Client: The target is a DUF6922 domain-containing protein from Bacteroidota: MKNKDENSKKDIQEEKLSPDISLLRSAVFWDTDINKIDWQKQKRAVIQRVFERGNDFERDVITHFYGSETINRILNEL

The starting antibody Fv, numbered sequentially along each chain, is: VH: EVQLVESGGGLVQPGGSLRLSCAASGFSLNDYYMHWVRQAPGKGLEWVAVVLVILGLTNYADSVKGRFTISADTSKNTAYLQMNSLRAEDTAVYYCSRRDRYSDTGLDYWGQGTLVTVSS VL: DIQMTQSPSSLSASVGDRVTITCRASQDIGDDLAWYQQKPGKAPKLLIYSASTLQSGVPSRFSGSRSGTDFTLTISSLQPEDFATYYCQQYLYGSRVYTFGQGTKVEIK

Predicted complex (target, then binder):
Amino acid sequence: MKNKDENSKKDIQEEKLSPDISLLRSAVFWDTDINKIDWQKQKRAVIQRVFERGNDFERDVITHFYGSETINRILNEL
Amino acid sequence: EVQLVESGGGLVQPGGSLRLSCAASGFSLNDYYMHWVRQAPGKGLEWVAVVLVILGLTNYADSVKGRFTISADTSKNTAYLQMNSLRAEDTAVYYCSRRDRYSDTGLDYWGQGTLVTVSS
Amino acid sequence: DIQMTQSPSSLSASVGDRVTITCRASQDIGDDLAWYQQKPGKAPKLLIYSASTLQSGVPSRFSGSRSGTDFTLTISSLQPEDFATYYCQQYLYGSRVYTFGQGTKVEIK
Repeated sequence: MKNKDENSKKDIQEEKLSPDISLLRSAVFWDTDINKIDWQKQKRAVIQRVFERGNDFERDVITHFYGSETINRILNEL
Repeated sequence: EVQLVESGGGLVQPGGSLRLSCAASGFSLNDYYMHWVRQAPGKGLEWVAVVLVILGLTNYADSVKGRFTISADTSKNTAYLQMNSLRAEDTAVYYCSRRDRYSDTGLDYWGQGTLVTVSS
Repeated sequence: DIQMTQSPSSLSASVGDRVTITCRASQDIGDDLAWYQQKPGKAPKLLIYSASTLQSGVPSRFSGSRSGTDFTLTISSLQPEDFATYYCQQYLYGSRVYTFGQGTKVEIK
């Protein structure tokens, strides 16, 4: 009955509201304030923009944020 | 001045393990993708693995997936290749190399290579 | 998987000759192709990236071009120091692999 799981670490999940925007050039989002993007509601537009105008590193940044499955699904729908 | 120095190669029996090191100087690993590329004696170049150091993102050639692990330690400015379950066909010179994360260059700097021999 | 097919596997040419080496990608890779030179006992050296961009410090006799999935490395006037093996490599984003061609050995006749 002792809390035998007291030393269990809670799983730390990647629960970010945005990618590390310091790694994304503002020129990719020239027509938008990058600090005001809703990264969840606007994910389709973000993914399209970064894959059209970003470099390979920026593509990796948002792929790390959204996950490969989401990226692939959205790019196939374009 | 940019330098990449590989070490850790040697003779190992099939099924054995080795860890290769790639010590970098003159640049920060965080600004680069780091690669391992190998060349079997008398053969061509074969890409092995990549890590995007700042994000820890990796990928591997199918021939090594599940057996090899690429990693980096930014505090030592060093990349590693952990090679497990080694096979005779892994015998090669192993090069580390880099690619600038800010531009679409190729592998713009290569180390001297370190020889791995997997033999009974 | 993206396959890179180089031709020829080897060639002999005289100093001063124009030499062309081709590399064909099995699918569209855009301009995401690099060329490397490797001399015996040495690490490879980057010559060209993005299909046609000359790396700093590389002599201007080297050039690269693309037509669809066919890529060409040209040495406009072969020099004795150009005896080497040449490799192409694709680095298409999304492939997550960085496939080399099998190489072309250039011998000075």

Consultant: Every structure and outcome here comes from computer prediction, with no laboratory measurement behind it.

Client: The first mutant has heavy L to S at position 52, in CDR-H2, and Y to Q at position 102, in CDR-H3. L52 rests against target F57 and D60, while Y102 grazes target N55. Is this a downgrade?

Consultant: Yes, a large predicted downgrade, so the starting design remains the baseline. No reliable binding arrangement emerges. Serine may be too small and polar to cover target F57, though either mutation could be responsible.

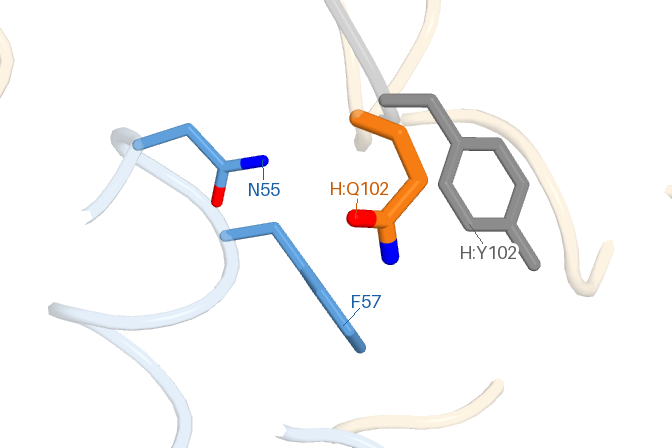
Heavy Y to Q at position 102, overlaid on the earlier pose near target N55 and F57, with old side chains gray, new ones orange and target residues blue. These views use one predicted model apiece and draw its polar contacts as dashes; only those that persist from model to model count as bonds in the text.

Client: Light G94, in CDR-L3, has no consistent target contact. Does G to Y at position 94 make a better binder?

Consultant: Yes, it is predicted to, and this becomes the baseline. The tyrosine lies against target F51, probably burying a hydrophobic surface that glycine cannot reach.

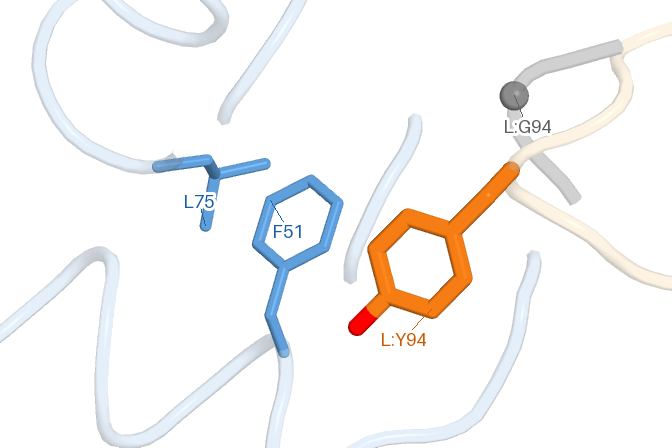
Light G to Y at position 94, with target F51 and L75.

Client: Heavy D104 touches target N55 and D56, hydrogen-bonding to the latter's backbone despite their like charges. Light R96 forms a salt bridge with target D60. Do heavy D to G at position 104 and light R to H at position 96 reduce affinity?

Consultant: Yes, predicted affinity falls, so neither is kept. Glycine only brushes target D56, histidine offers target D60 just a hydrogen bond, and light Y94 leaves target F51. These losses may outweigh any relief of charge repulsion.

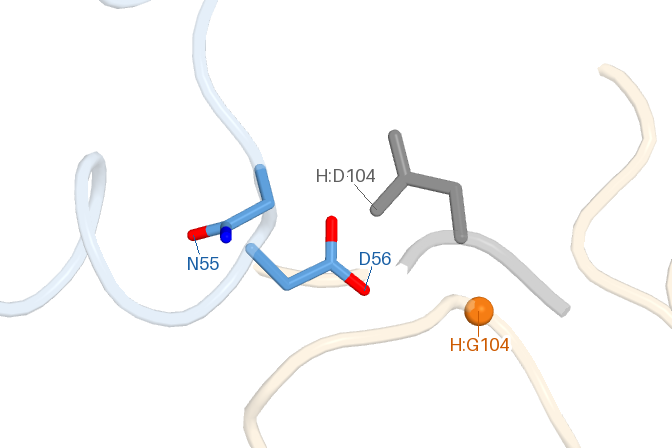
Heavy D to G at position 104, with target N55 and D56.

Client: Take heavy R to Y at position 99 with light Y to F at position 93. R99 forms a salt bridge with target D56. Y93 lies across target F51, D56, R59 and D60, hydrogen-bonding to D60. Should we consider this a downgrade?

Consultant: Yes, a predicted downgrade, and the baseline stands. The placement becomes uncertain. Both mutations remove a polar partner for a target aspartate, but their effects cannot be separated.

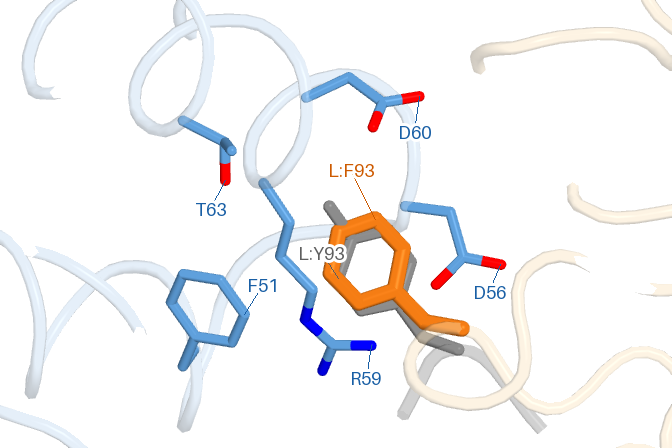
Light Y to F at position 93, with target F51, D56, R59, D60 and T63.

Client: Heavy L55, in CDR-H2, sits against target V61 and H64. Does L to Y at position 55 improve the binder?

Consultant: No, it is predicted to be far worse and is dropped. With no dependable model of the complex, there are no contacts to explain why.

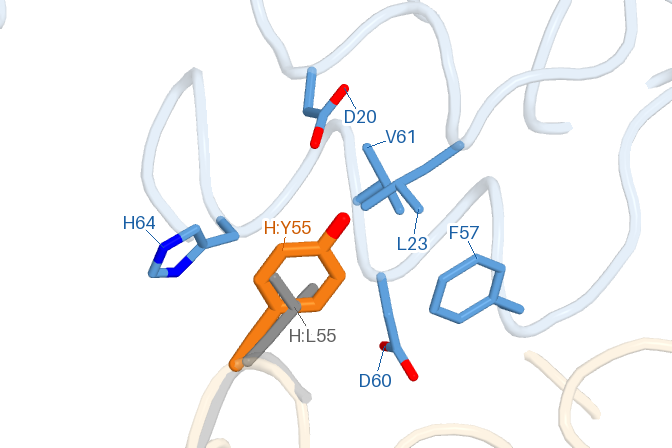
Heavy L to Y at position 55, overlaid on the earlier pose near target D20, L23, F57, D60, V61 and H64.

Client: In CDR-H3, heavy R99 pairs with target D56 and R101 leans on target F57. Do R to E at position 99 and R to V at position 101 lower affinity?

Consultant: No, predicted affinity holds about steady, and the baseline is unchanged. Glutamate puts a like charge near target D56, while valine still touches target F57, joined by heavy Y33. Either the salt bridge matters little or the hydrophobic packing compensates.

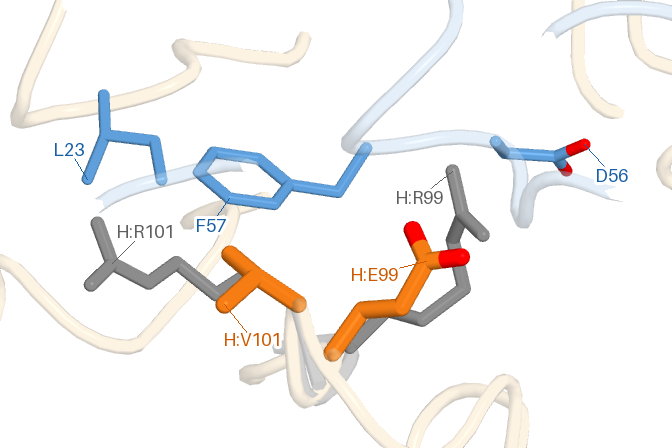
Heavy R to E at position 99 and R to V at position 101, with target L23, D56 and F57.

Client: Next come heavy L to F at position 55 and G to Q at position 106. L55 touches target V61 and H64, and G106 has no stable contact. Is that a step down?

Consultant: No, a predicted step up, and both join the baseline. Phenylalanine keeps those contacts and reaches target L23, although the heavy R99 salt bridge and some heavy D104 contacts disappear. Q106 makes no lasting contact, so fuller hydrophobic coverage is a plausible cause, but neither mutation is tested alone.

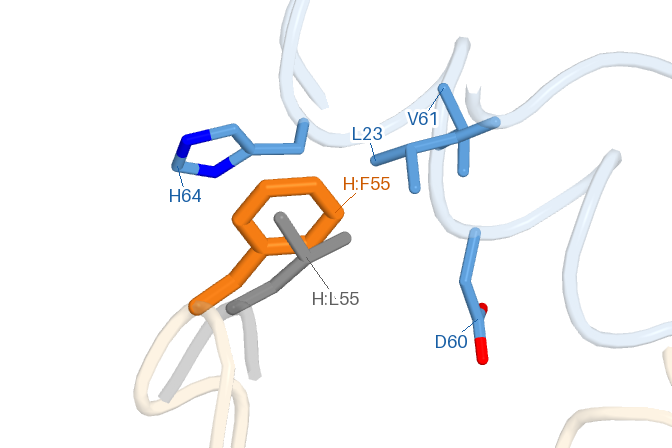
Heavy L to F at position 55, with target L23, D60, V61 and H64.

Client: Light Y93 spans target F51, D56, R59 and D60. Does Y to W at position 93 give a better binder?

Consultant: Yes, by prediction, and it is carried forward. Tryptophan lies against target F51, D56 and R59 and retains a hydrogen bond to D60, while heavy I54 gains contact with target L23. A broader ring that still donates a hydrogen bond seems to suit this partly greasy, partly charged patch.

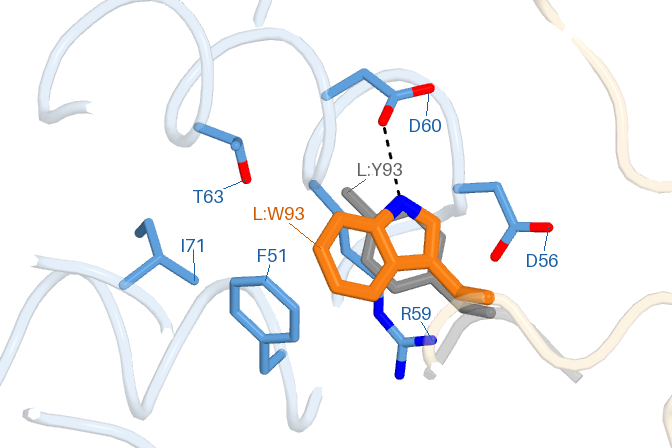
Light Y to W at position 93, with target F51, D56, R59, D60, T63 and I71.

Client: Light W93 occupies that patch, while light V97 has no regular target contact. Do W to Y at position 93 and V to I at position 97 weaken binding?

Consultant: Yes, modelled binding weakens, so the baseline stays. Tyrosine resumes its earlier contacts, I97 adds none, and heavy I54 loses target F57. This fits a preference for tryptophan, though isoleucine may contribute.

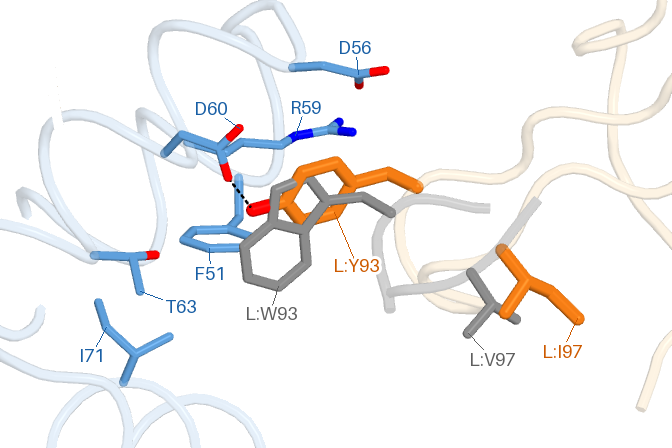
Light W to Y at position 93 and V to I at position 97, with target F51, D56, R59, D60, T63 and I71.

Client: Heavy Y33, in CDR-H1, hydrogen-bonds to target D60, and light Y94 now touches target F51 and L75. Are heavy Y to G at position 33 and light Y to G at position 94 a downgrade?

Consultant: Yes, a steep predicted one, and both are discarded. The antibody has no clear placement. Losing two rings probably strips away both a polar anchor and hydrophobic cover.

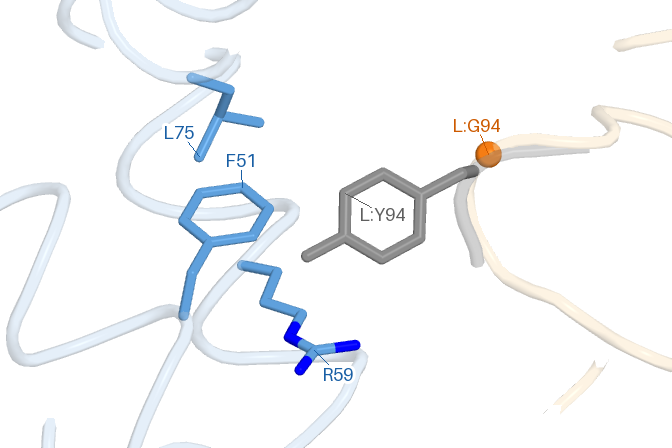
Light Y to G at position 94, overlaid on the earlier pose near target F51, R59 and L75.

Client: Light W93 and Y94 both touch target F51. Do W to Y at position 93 and Y to K at position 94 make the binder better?

Consultant: No, the prediction is much worse, and we keep the baseline. No trustworthy arrangement appears. Lysine's charge may suit target F51 and L75 poorly, compounding the loss of tryptophan.

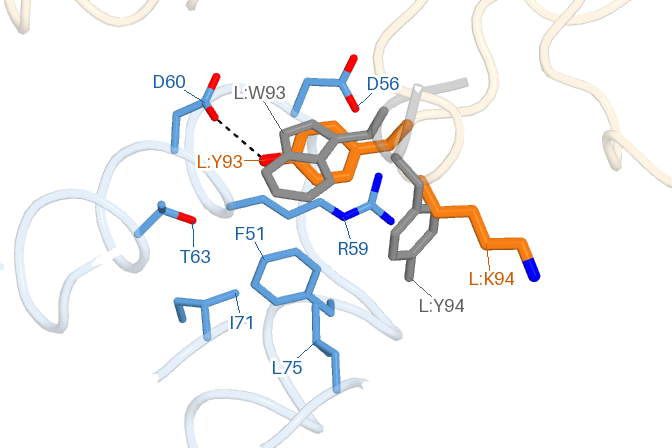
Light W to Y at position 93 and Y to K at position 94, with target F51, D56, R59, D60, T63, I71 and L75.

Client: Light R96 has its salt bridge to target D60. Does R to G at position 96 reduce affinity?

Consultant: Yes, predicted affinity drops sharply, so arginine stays. Glycine makes no persistent contact, and the antibody binds differently in the model. This lone mutation suggests that the charge pair helps set the orientation.

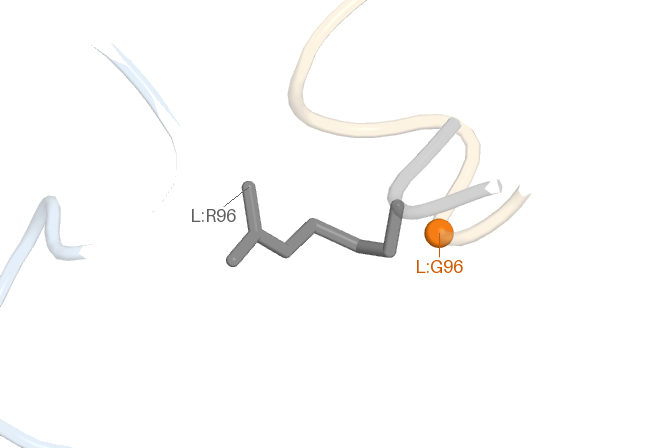
Light R to G at position 96, with the old binder overlaid on the new pose.

Client: Consider heavy L to V at position 52 and F to N at position 55. L52 touches target F57 and D60, and F55 covers target L23, V61 and H64. Is this mutant a downgrade?

Consultant: Yes, a major predicted downgrade, and it is set aside. The model finds no convincing fit. Shorter valine and polar asparagine may together leave the hydrophobic surface poorly covered.

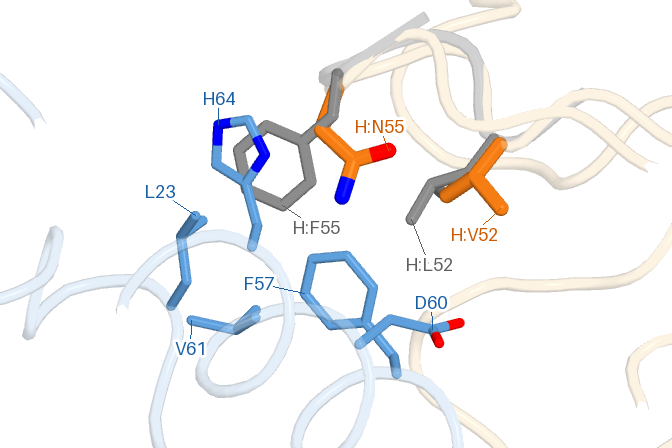
Heavy L to V at position 52 and F to N at position 55, overlaid on the earlier pose near target L23, F57, D60, V61 and H64.

Client: With heavy F55 against target L23, V61 and H64, does F to Y at position 55 make a better binder?

Consultant: No, a far worse one by prediction, so phenylalanine remains. The antibody shifts, tyrosine meets target A27 instead, and heavy I54 loses target F57. The hydroxyl may be awkward to bury in this baseline's arrangement.

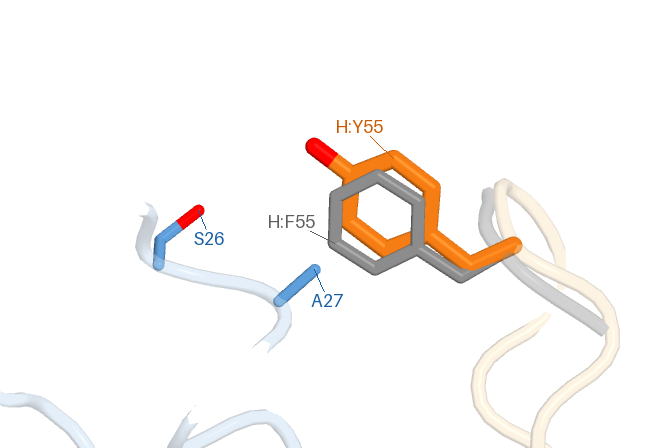
Heavy F to Y at position 55, with the old binder overlaid on the new pose near target S26 and A27.

Client: Heavy L57 only skims target H64, and heavy R101 rests on target F57. Do L to M at position 57 and R to I at position 101 cost affinity?

Consultant: No, predicted affinity rises, and both enter the baseline. Methionine reaches target D60, T63 and H64, while isoleucine keeps contact with target F57. Flexible reach along the helix and a nonpolar partner for the ring could each help.

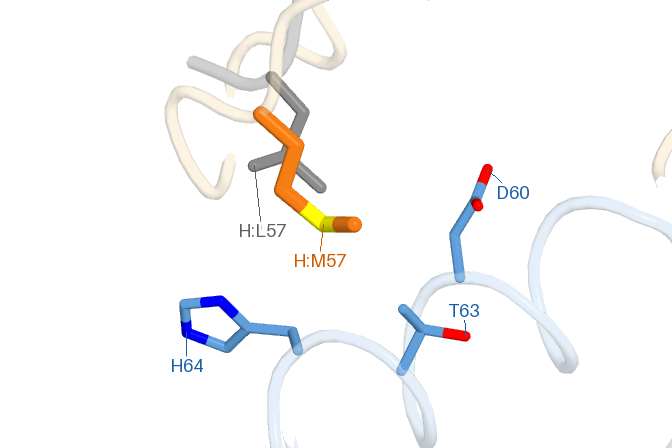
Heavy L to M at position 57, with target D60, T63 and H64.

Client: Heavy F55 still covers target L23, V61 and H64, and heavy I101 touches target F57. Are F to Y at position 55 and I to V at position 101 a downgrade?

Consultant: No, essentially a lateral move in the prediction, leaving the baseline in place. Tyrosine holds target V61 and H64 but not L23. Valine keeps target F57, though heavy I54 loses it. Tyrosine's penalty apparently depends on the surrounding residues, and the contacts don't show why.

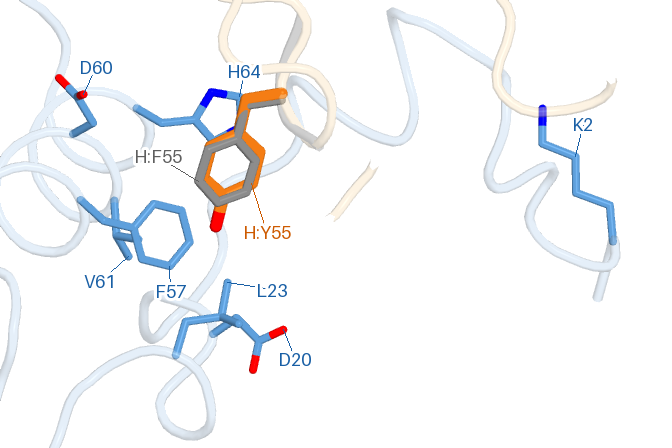
Heavy F to Y at position 55, with target K2, D20, L23, F57, D60, V61 and H64.

Client: Heavy Y33 hydrogen-bonds to target D60, and heavy I54 touches target L23 and F57. Do Y to K at position 33 and I to V at position 54 improve the binder?

Consultant: No, it is predicted to be worse, and neither is adopted. Lysine forms a salt bridge with target D60, but valine loses target L23 and heavy M57 loses target D60. Despite new contacts elsewhere, the charge pair seems not to repay the lost packing.

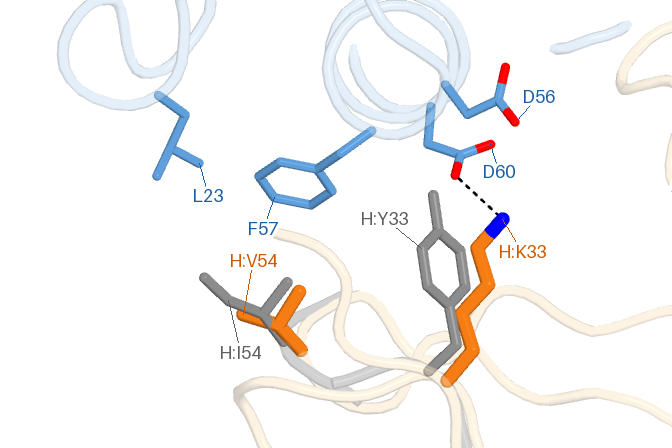
Heavy Y to K at position 33 and I to V at position 54, with target L23, D56, F57 and D60.

Client: Which design is best overall?

Consultant: The current baseline, with heavy F55, M57, I101 and Q106 and light W93 and Y94. It is predicted to bind far better than the start, with a confidently modelled interface: VH: EVQLVESGGGLVQPGGSLRLSCAASGFSLNDYYMHWVRQAPGKGLEWVAVVLVIFGMTNYADSVKGRFTISADTSKNTAYLQMNSLRAEDTAVYYCSRRDIYSDTQLDYWGQGTLVTVSS VL: DIQMTQSPSSLSASVGDRVTITCRASQDIGDDLAWYQQKPGKAPKLLIYSASTLQSGVPSRFSGSRSGTDFTLTISSLQPEDFATYYCQQYLWYSRVYTFGQGTKVEIK

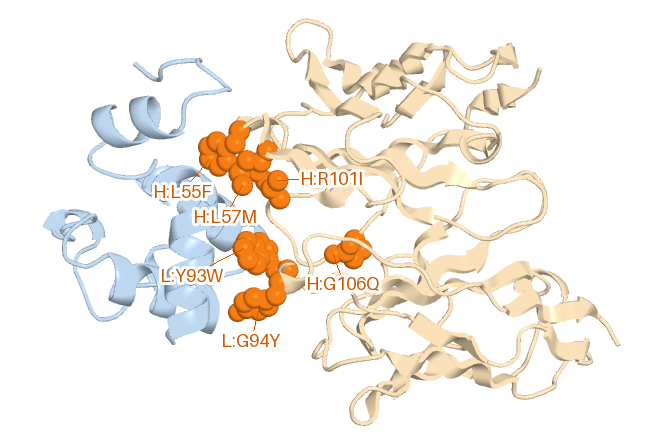
The final complex, with the target pale blue, the binder pale orange and side chains that differ from the start as orange spheres.

Client: What does this target want from a binder?

Consultant: The predictions favor hydrophobic cover around a polar anchor at target D60. That aspartate takes a salt bridge from light R96 and hydrogen bonds from heavy Y33 and light W93. Large aromatics at light 93 and 94 cover target F51, with Y94 extending to target L75.

On the heavy chain, they favor nonpolar L52, I54 and I101 around target F57, F55 against target L23, V61 and H64, and M57 along the helix. Several of these preferences rest on paired mutations. Heavy R99 pairs with target D56 but appears more negotiable.

They argue against removing light R96, shrinking the contacting rings, or putting small polar residues at heavy 52 and 55. Tyrosine at heavy 55 is risky, and an extra salt bridge is no assured substitute for close packing.